Reading the interface of a minibinder for a DUF2288 protein

The target is a DUF2288 domain-containing protein from Hahellaceae: MTSDTQAHLAKLLEQTALIHWDELQVHFARGALIRVADNVDLVETALSIVKNDTAAVKGLQALKQLDAPNDDDARAWADQNPEFWALVIAPWVLIQGPIPPKE

The starting design is a 73-residue minibinder: SPDEVTEDEFLEMAYETMEIVAEEFGEDPDEVIEEYGDLVEEMIENIDYSSAPNYEKLQFRRELYLKIKRARQ

A model of the two together, with the target as the first chain:
Amino acid sequence: MTSDTQAHLAKLLEQTALIHWDELQVHFARGALIRVADNVDLVETALSIVKNDTAAVKGLQALKQLDAPNDDDARAWADQNPEFWALVIAPWVLIQGPIPPKE
Amino acid sequence: SPDEVTEDEFLEMAYETMEIVAEEFGEDPDEVIEEYGDLVEEMIENIDYSSAPNYEKLQFRRELYLKIKRARQ
């Protein structure tokens, strides 16, 4: 693993947090949310984006592994206020979830 | 067994994470690995294998990274 890659990963791990929908809703409204499929590694996806690995990002898009929440999603999540793993890559906010409640 | 393979994945992530933090602080990764080996073993023992694997991996990587980083600040 290269020094440059390691520096990016360190920042991404530090910036990853659990965030409730009510704090993400503003980013939905401005069209900044990217939803990462649950079977895809969130941090590795973010790494591909920050390193401008266009082949990797296009591959994920083609497989529908990167998408935007739609209005039906936002309505359901407004009611339930679930948690997501969230990671900021300005101007984007990557999210993964909603995380199932423990009960 | 699936649990045995999953444990190997967490161990691999732990080594990768320790290498990341070693690079960040200009340290020898072997020294970081030696220093935190017992913590890593303890963390792996506490993994909830009934949870979604991807979320457990993310939580593990992040928690290990932050623990080591905080010790150096």

The site combines a target helix bearing Q6, L9, A10, L13 and E14, strand residues T16 and W85, and the stretch from D38 to V43. The binder meets it with helices 1 and 3. All structures and binding effects here are computed, so experiments might show something different. Each step mutates the binder and is compared with the working design, the best so far.

Binder L58, in helix 3, rests against target T16, L42 and W85. What does L58->Y do? It is predicted to impair binding severely, and the model finds no reliable placement for the binder. A largely nonpolar pocket that suits leucine probably cannot accommodate a broad ring with a polar tip.

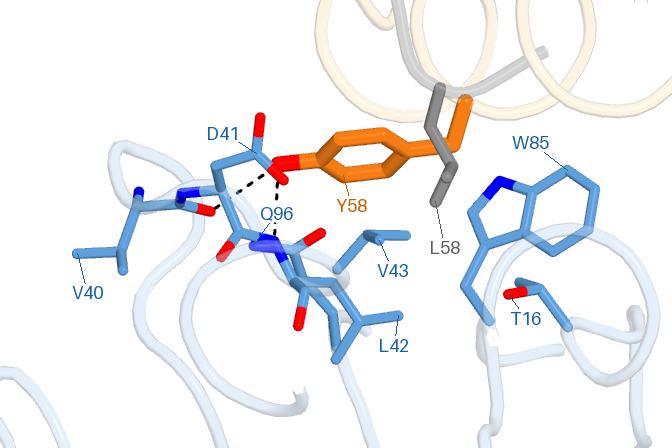
L58->Y near target T16, L42 and W85, with the old side chain gray, the new one orange and target residues blue. Throughout, dashed lines are the polar contacts of just the one model drawn; the text goes by what most predictions agree on, which may be fewer bonds.

How does E19->R/I20->V/L58->R/R62->V fare? In helix 1, E19 grazes target Q6 and I20 covers Q6, L9 and A10. In helix 3, L58 fills its pocket and R62 hydrogen-bonds to the target's T16 backbone. This variant is predicted to bind far more weakly, with no dependable complex. Burying a charge at 58 and removing the donor at 62 are both plausible causes.

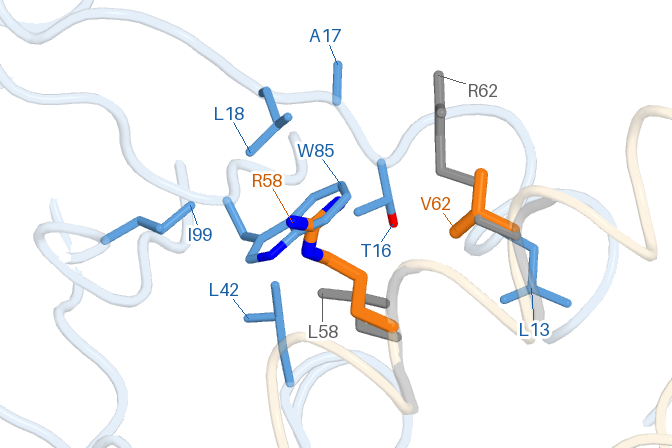
L58->R/R62->V overlaid on the working design's pose, near target T16, L42 and W85.

Binder I20 sits on the target helix, while R61 touches target L13 and forms salt bridges with D41 and E44. What follows from I20->F/R61->L? Affinity is expected to fall sharply, and the binding geometry becomes uncertain. Phenylalanine may crowd the helix, and leucine cannot pair with acidic residues.

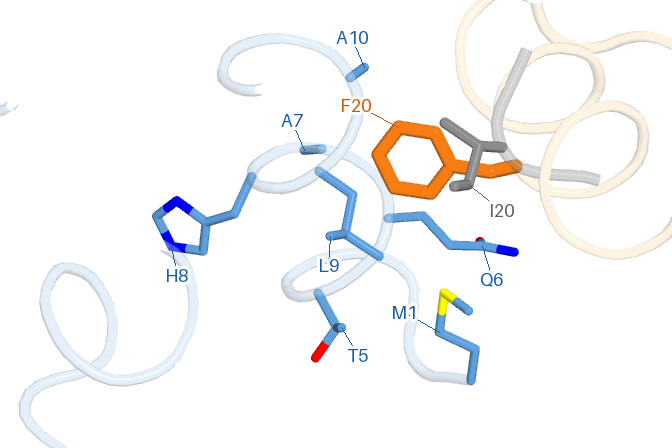
I20->F overlaid on the working design's pose, near target Q6, L9 and A10.

Binder M13, in helix 1, has no lasting contact with the target. Does M13->L matter? It is predicted to improve binding and joins the working design. The leucine also stays off the target, though binder N54 shifts a backbone hydrogen bond from target V40 to N39. The contacts do not explain the gain.

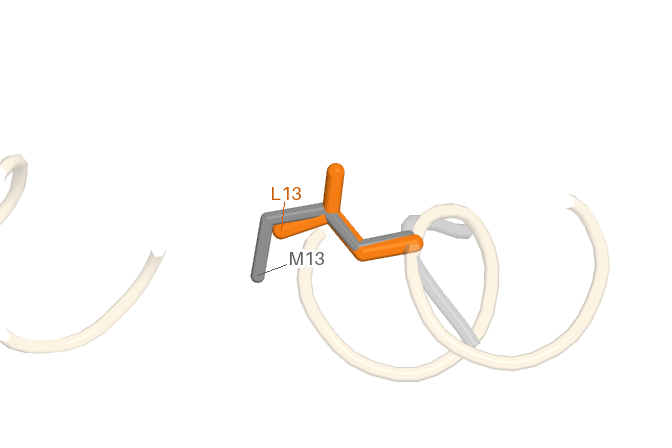
M13->L, with no target residue close enough to draw.

What happens with E19->R/I20->A, where E19 skims target Q6 and I20 lies over Q6, L9 and A10? The pair is predicted to be deleterious and is dropped. Both new residues keep the same neighbors, and binder R61 reaches target V43. However, binder E16 and E24 now sit near target E44 and E14, respectively, and repulsion between these acids may contribute.

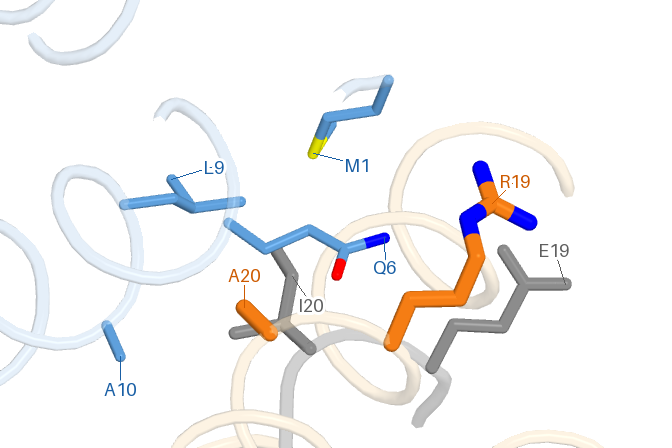
E19->R/I20->A near target Q6, L9 and A10.

Binder E16 leans on target M1 and E19 brushes Q6, while E4 in a loop and E56 in helix 3 make no regular contact. What is the effect of E4->S/E16->L/E19->V/E56->T? A large loss of affinity is expected, and no convincing complex emerges. The modest original contacts offer no clear explanation.

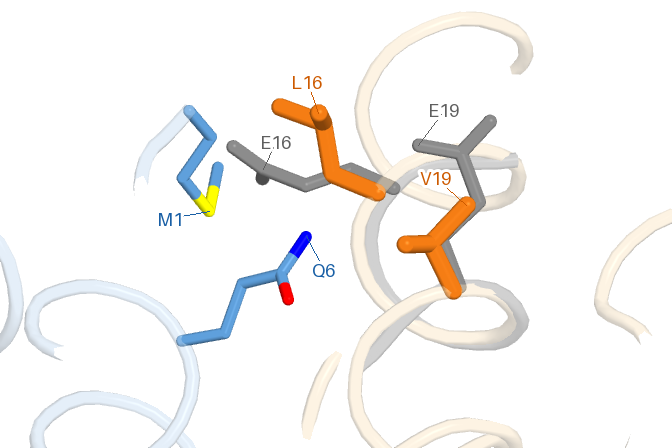
E16->L/E19->V near target M1 and Q6.

Consider T17->V/I20->A in helix 1, where T17 has no stable target contact and I20 covers Q6, L9 and A10. How does it compare? The variant is predicted to bind more tightly and becomes the working design. V17 now meets target L13, as does binder R61, and A20 keeps the isoleucine's neighbors. This comes despite the same close acidic pairs as before, and the loss of binder E23's hydrogen bond to S3 and R61's salt bridge to E44. Since alanine also appeared in an unfavorable pair, valine's nonpolar contact is a plausible source of the gain.

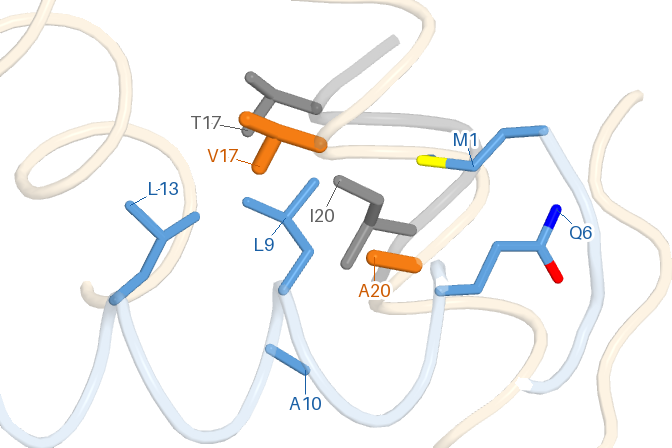
T17->V/I20->A near target Q6, L9, A10 and L13.

What comes of E19->P/E23->H/Q59->F/Y65->K? Binder E19 touches target Q6, E23 touches S3 and Q6, Q59 rests on W85, and Y65 spans A10, L13 and E14. The set is predicted to impair binding and is not kept. H23 adds contact with A7 and F59 stays on W85. K65 hydrogen-bonds to the A10 backbone but leaves E14, while P19 only grazes Q6. Proline may disturb helix 1, though its effect is not isolated.

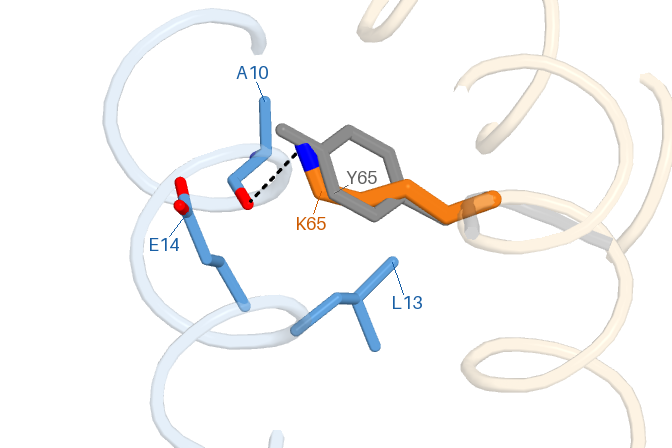
Y65->K near target A10, L13 and E14.

Binder R72, at the end of helix 3, makes no persistent target contact. What about R72->L? It is predicted to be neutral and is left out. Leucine does not engage the target either, so the interface seems indifferent to the swap.

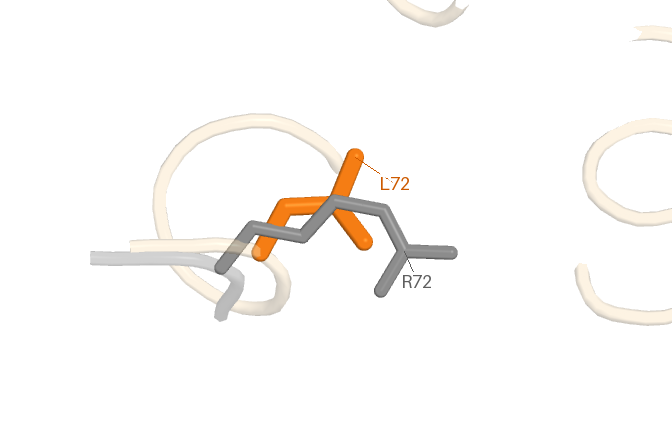
R72->L, with no target residue in drawing range.

Binder F10 and Y15 lie off the interface, Q59 touches target W85, and Y65 covers A10, L13 and E14. Where does F10->L/Y15->E/Q59->S/Y65->N lead? It is expected to enhance affinity, and the whole set is carried forward. The new residues at 10 and 15 stay clear of the target, and S59 still meets W85. N65 touches target A10 and L13, and both it and binder K69 hydrogen-bond to the A10 backbone. Binder E16 also no longer sits close to E44. The compact asparagine may make room for K69, but no mutation can take sole credit.

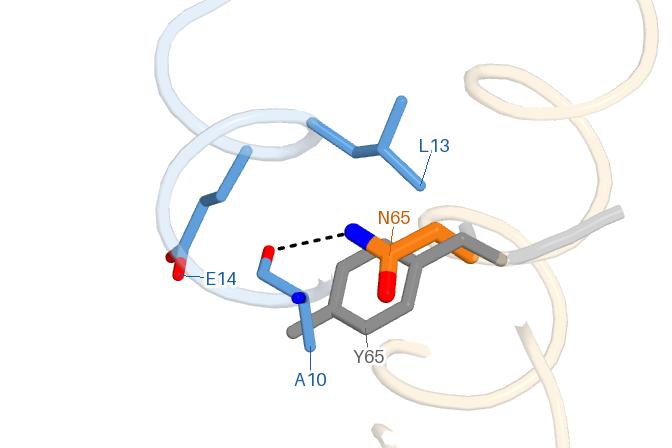
Y65->N near target A10, L13 and E14.

How does the interface respond to A20->L/V21->W/E23->I/S59->E? Binder A20 sits on target Q6, L9 and A10, V21 grazes A10, E23 touches Q6, and S59 meets W85. Much weaker binding is predicted. E59 stays on W85, but L20 retains only Q6, W21 finds no regular partner, and I23 merely brushes M1 and S3. Binder V17 also loses target L13, which suggests that the added bulk pries the helices apart.

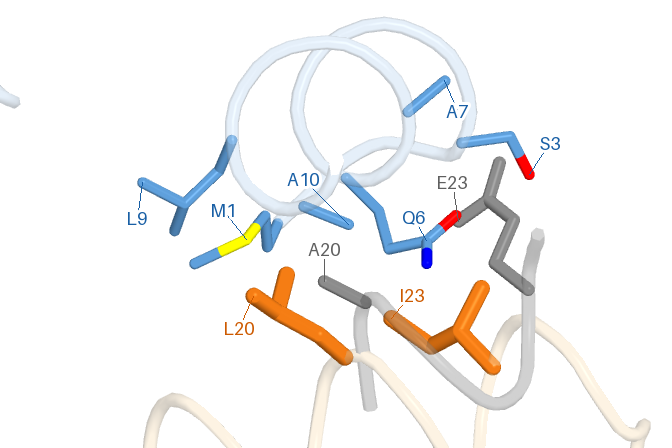
A20->L/E23->I near target S3, Q6, L9 and A10.

Binder D48, in a loop, forms a salt bridge with target K102. What does D48->P change? Predicted binding stays about the same, and the mutation is not adopted. Proline gives up the bridge, which is probably too peripheral and exposed to water to count for much.

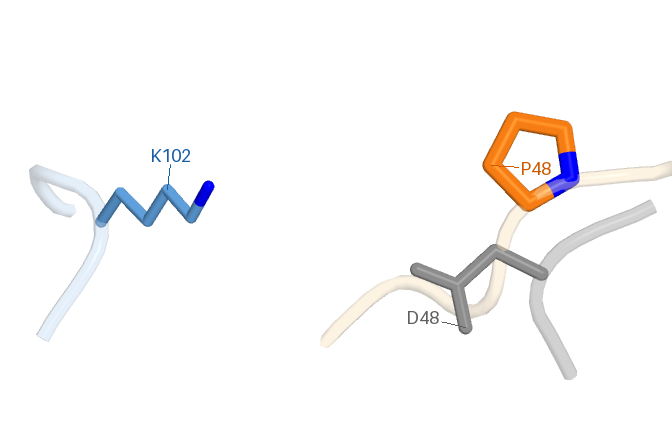
D48->P near target K102.

In helix 3, binder N54 hydrogen-bonds to the backbone of target D38 and V40, and N65 to that of A10. What is the result of N54->Y/N65->Q? The pair is predicted to be strongly deleterious. Y54 lies against N39, V40 and D41 without asparagine's bonds. Q65 keeps its bond to A10, but K69 loses its own, and binder R62 shifts from T16 and W85 toward target L13. The larger side chains may displace helix 3.

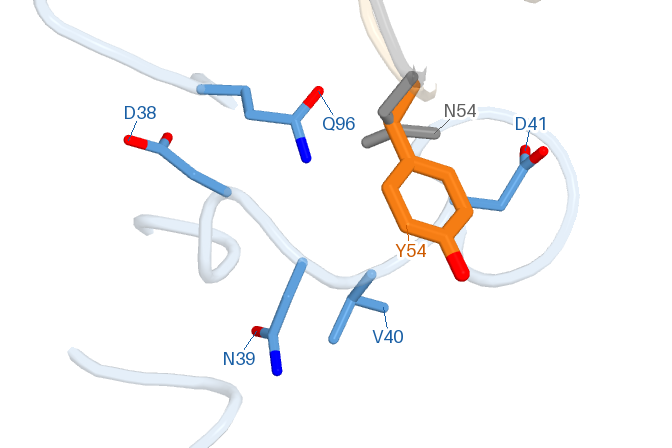
N54->Y near target D38, N39, V40 and D41.

Binder loop residue S51 has no sustained target contact. How does S51->E turn out? Affinity is expected to be essentially unchanged, so the working design stands. E51 forms a salt bridge with target K102, but as at position 48, pairing with this lysine seems to matter little.

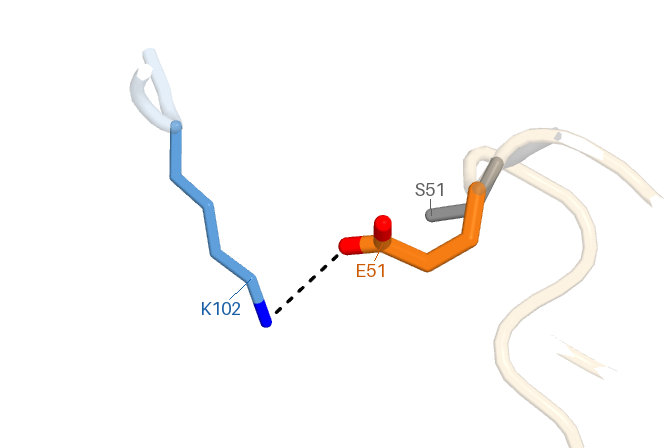
S51->E near target K102.

Binder N54 bonds to the target's D38 loop, while K69 bonds to the A10 backbone and pairs with E14. What does N54->K/K69->W bring? It is predicted to impair binding greatly, leaving no trustworthy arrangement of the chains. Lysine probably cannot reproduce asparagine's short-range bonds, and tryptophan cannot form the salt bridge.

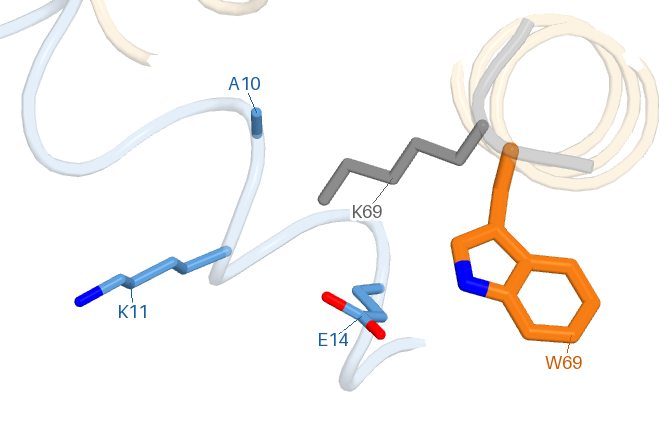
K69->W overlaid on the working design's pose, near target A10, K11 and E14.

What of E16->L/E19->R/G37->M/E56->I? Binder E16 skims target L9 and E19 hydrogen-bonds to Q6, while G37 in helix 2 and E56 have no regular target partner. The combination is predicted to be beneficial and enters the working design. L16 rests on target M1, R19 only brushes Q6, and M37 and I56 stay off the target. Shedding negative charge may suit this acidic target, and methionine may steady helix 2. Yet L16 and R19 each appeared in unfavorable sets, so context apparently matters.

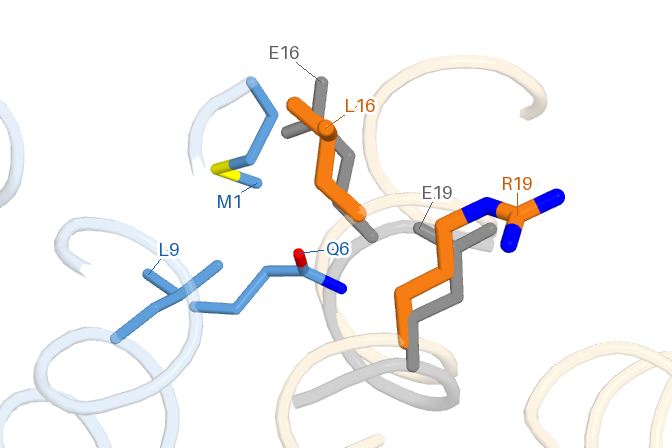
E16->L/E19->R near target M1, Q6 and L9.

Binder E24 lies near the like-charged target E14, and N54 now bonds to the D38 and N39 backbone. How does E24->Q/N54->L perform? It is expected to reduce affinity substantially. Q24 lightly touches A10, K11 and E14, and L54 lies on N39, V40 and D41 with no way to hydrogen-bond. Binder Y55 loses its bond to D38 and its contact with Q96, and R61 leaves V43. The loosened grip on the loop probably outweighs any relief of repulsion.

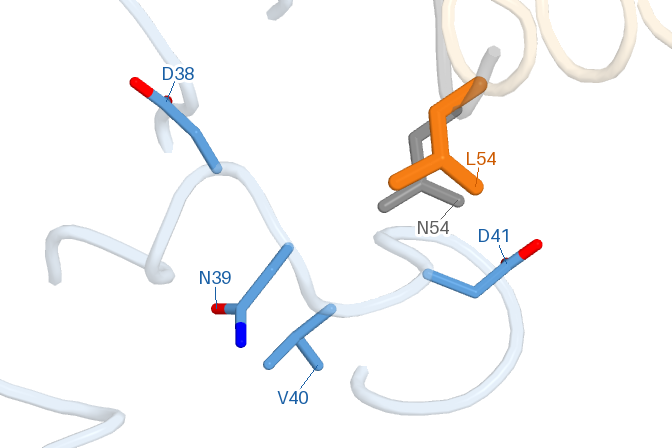
N54->L near target D38, N39, V40 and D41.

What happens under A20->F/Y55->F/S59->T/K69->I? Binder A20 nestles on the target helix, Y55 bonds to D38 and touches W85, Q96 and I99, S59 meets W85, and K69 holds A10 and E14. The variant is predicted to bind far more weakly, and its position cannot be modelled reliably. Crowding at 20, the missing hydroxyl at 55 and the lost amine at 69 could each contribute.

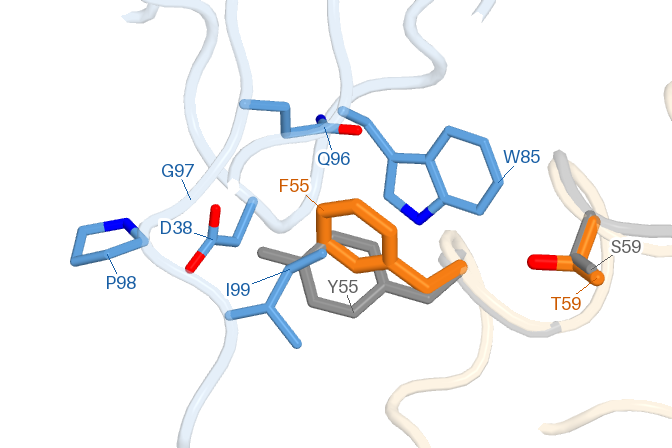
Y55->F/S59->T overlaid on the working design's pose, near target D38, W85, Q96 and I99.

The best design carries F10->L/M13->L/Y15->E/E16->L/T17->V/E19->R/I20->A/G37->M/E56->I/Q59->S/Y65->N. It is confidently placed on the target and is predicted to bind far more tightly than the starting design.

Its sequence is: SPDEVTEDELLELAELVMRAVAEEFGEDPDEVIEEYMDLVEEMIENIDYSSAPNYIKLSFRRELNLKIKRARQ

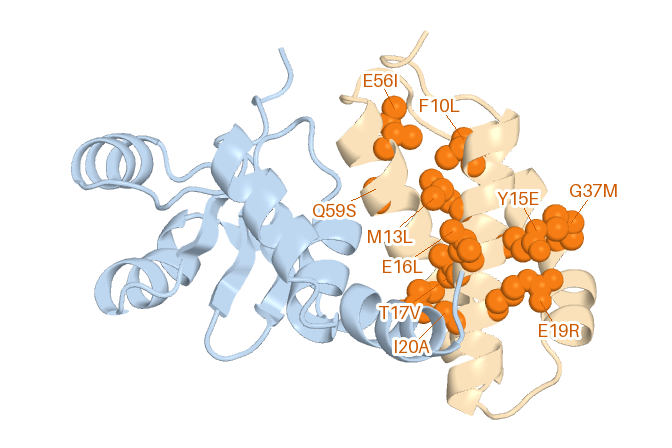
The final complex, with the target pale blue, the binder pale orange and side chains that differ from the start as orange spheres.

The predictions favor a binder whose helix 3 combines a nonpolar center with polar anchors. Leucine at 58 fits among target T16, L42 and W85, with a small serine nearby at 59. N54 and Y55 hydrogen-bond to the target's D38 loop, R61 pairs with D41, and R62 bonds to the T16 backbone. N65 and K69 hold the A10 backbone, and K69 also pairs with E14. On helix 1, the favored combination is nonpolar and compact: L16 on target M1, V17 on L13, and A20 against Q6, L9 and A10.

The predictions disfavor tyrosine at 58 and, on evidence from combined mutations, arginine at 58, bulk around 20 and 21, and replacing N54 or K69. Salt bridges to target K102 are expected to add little.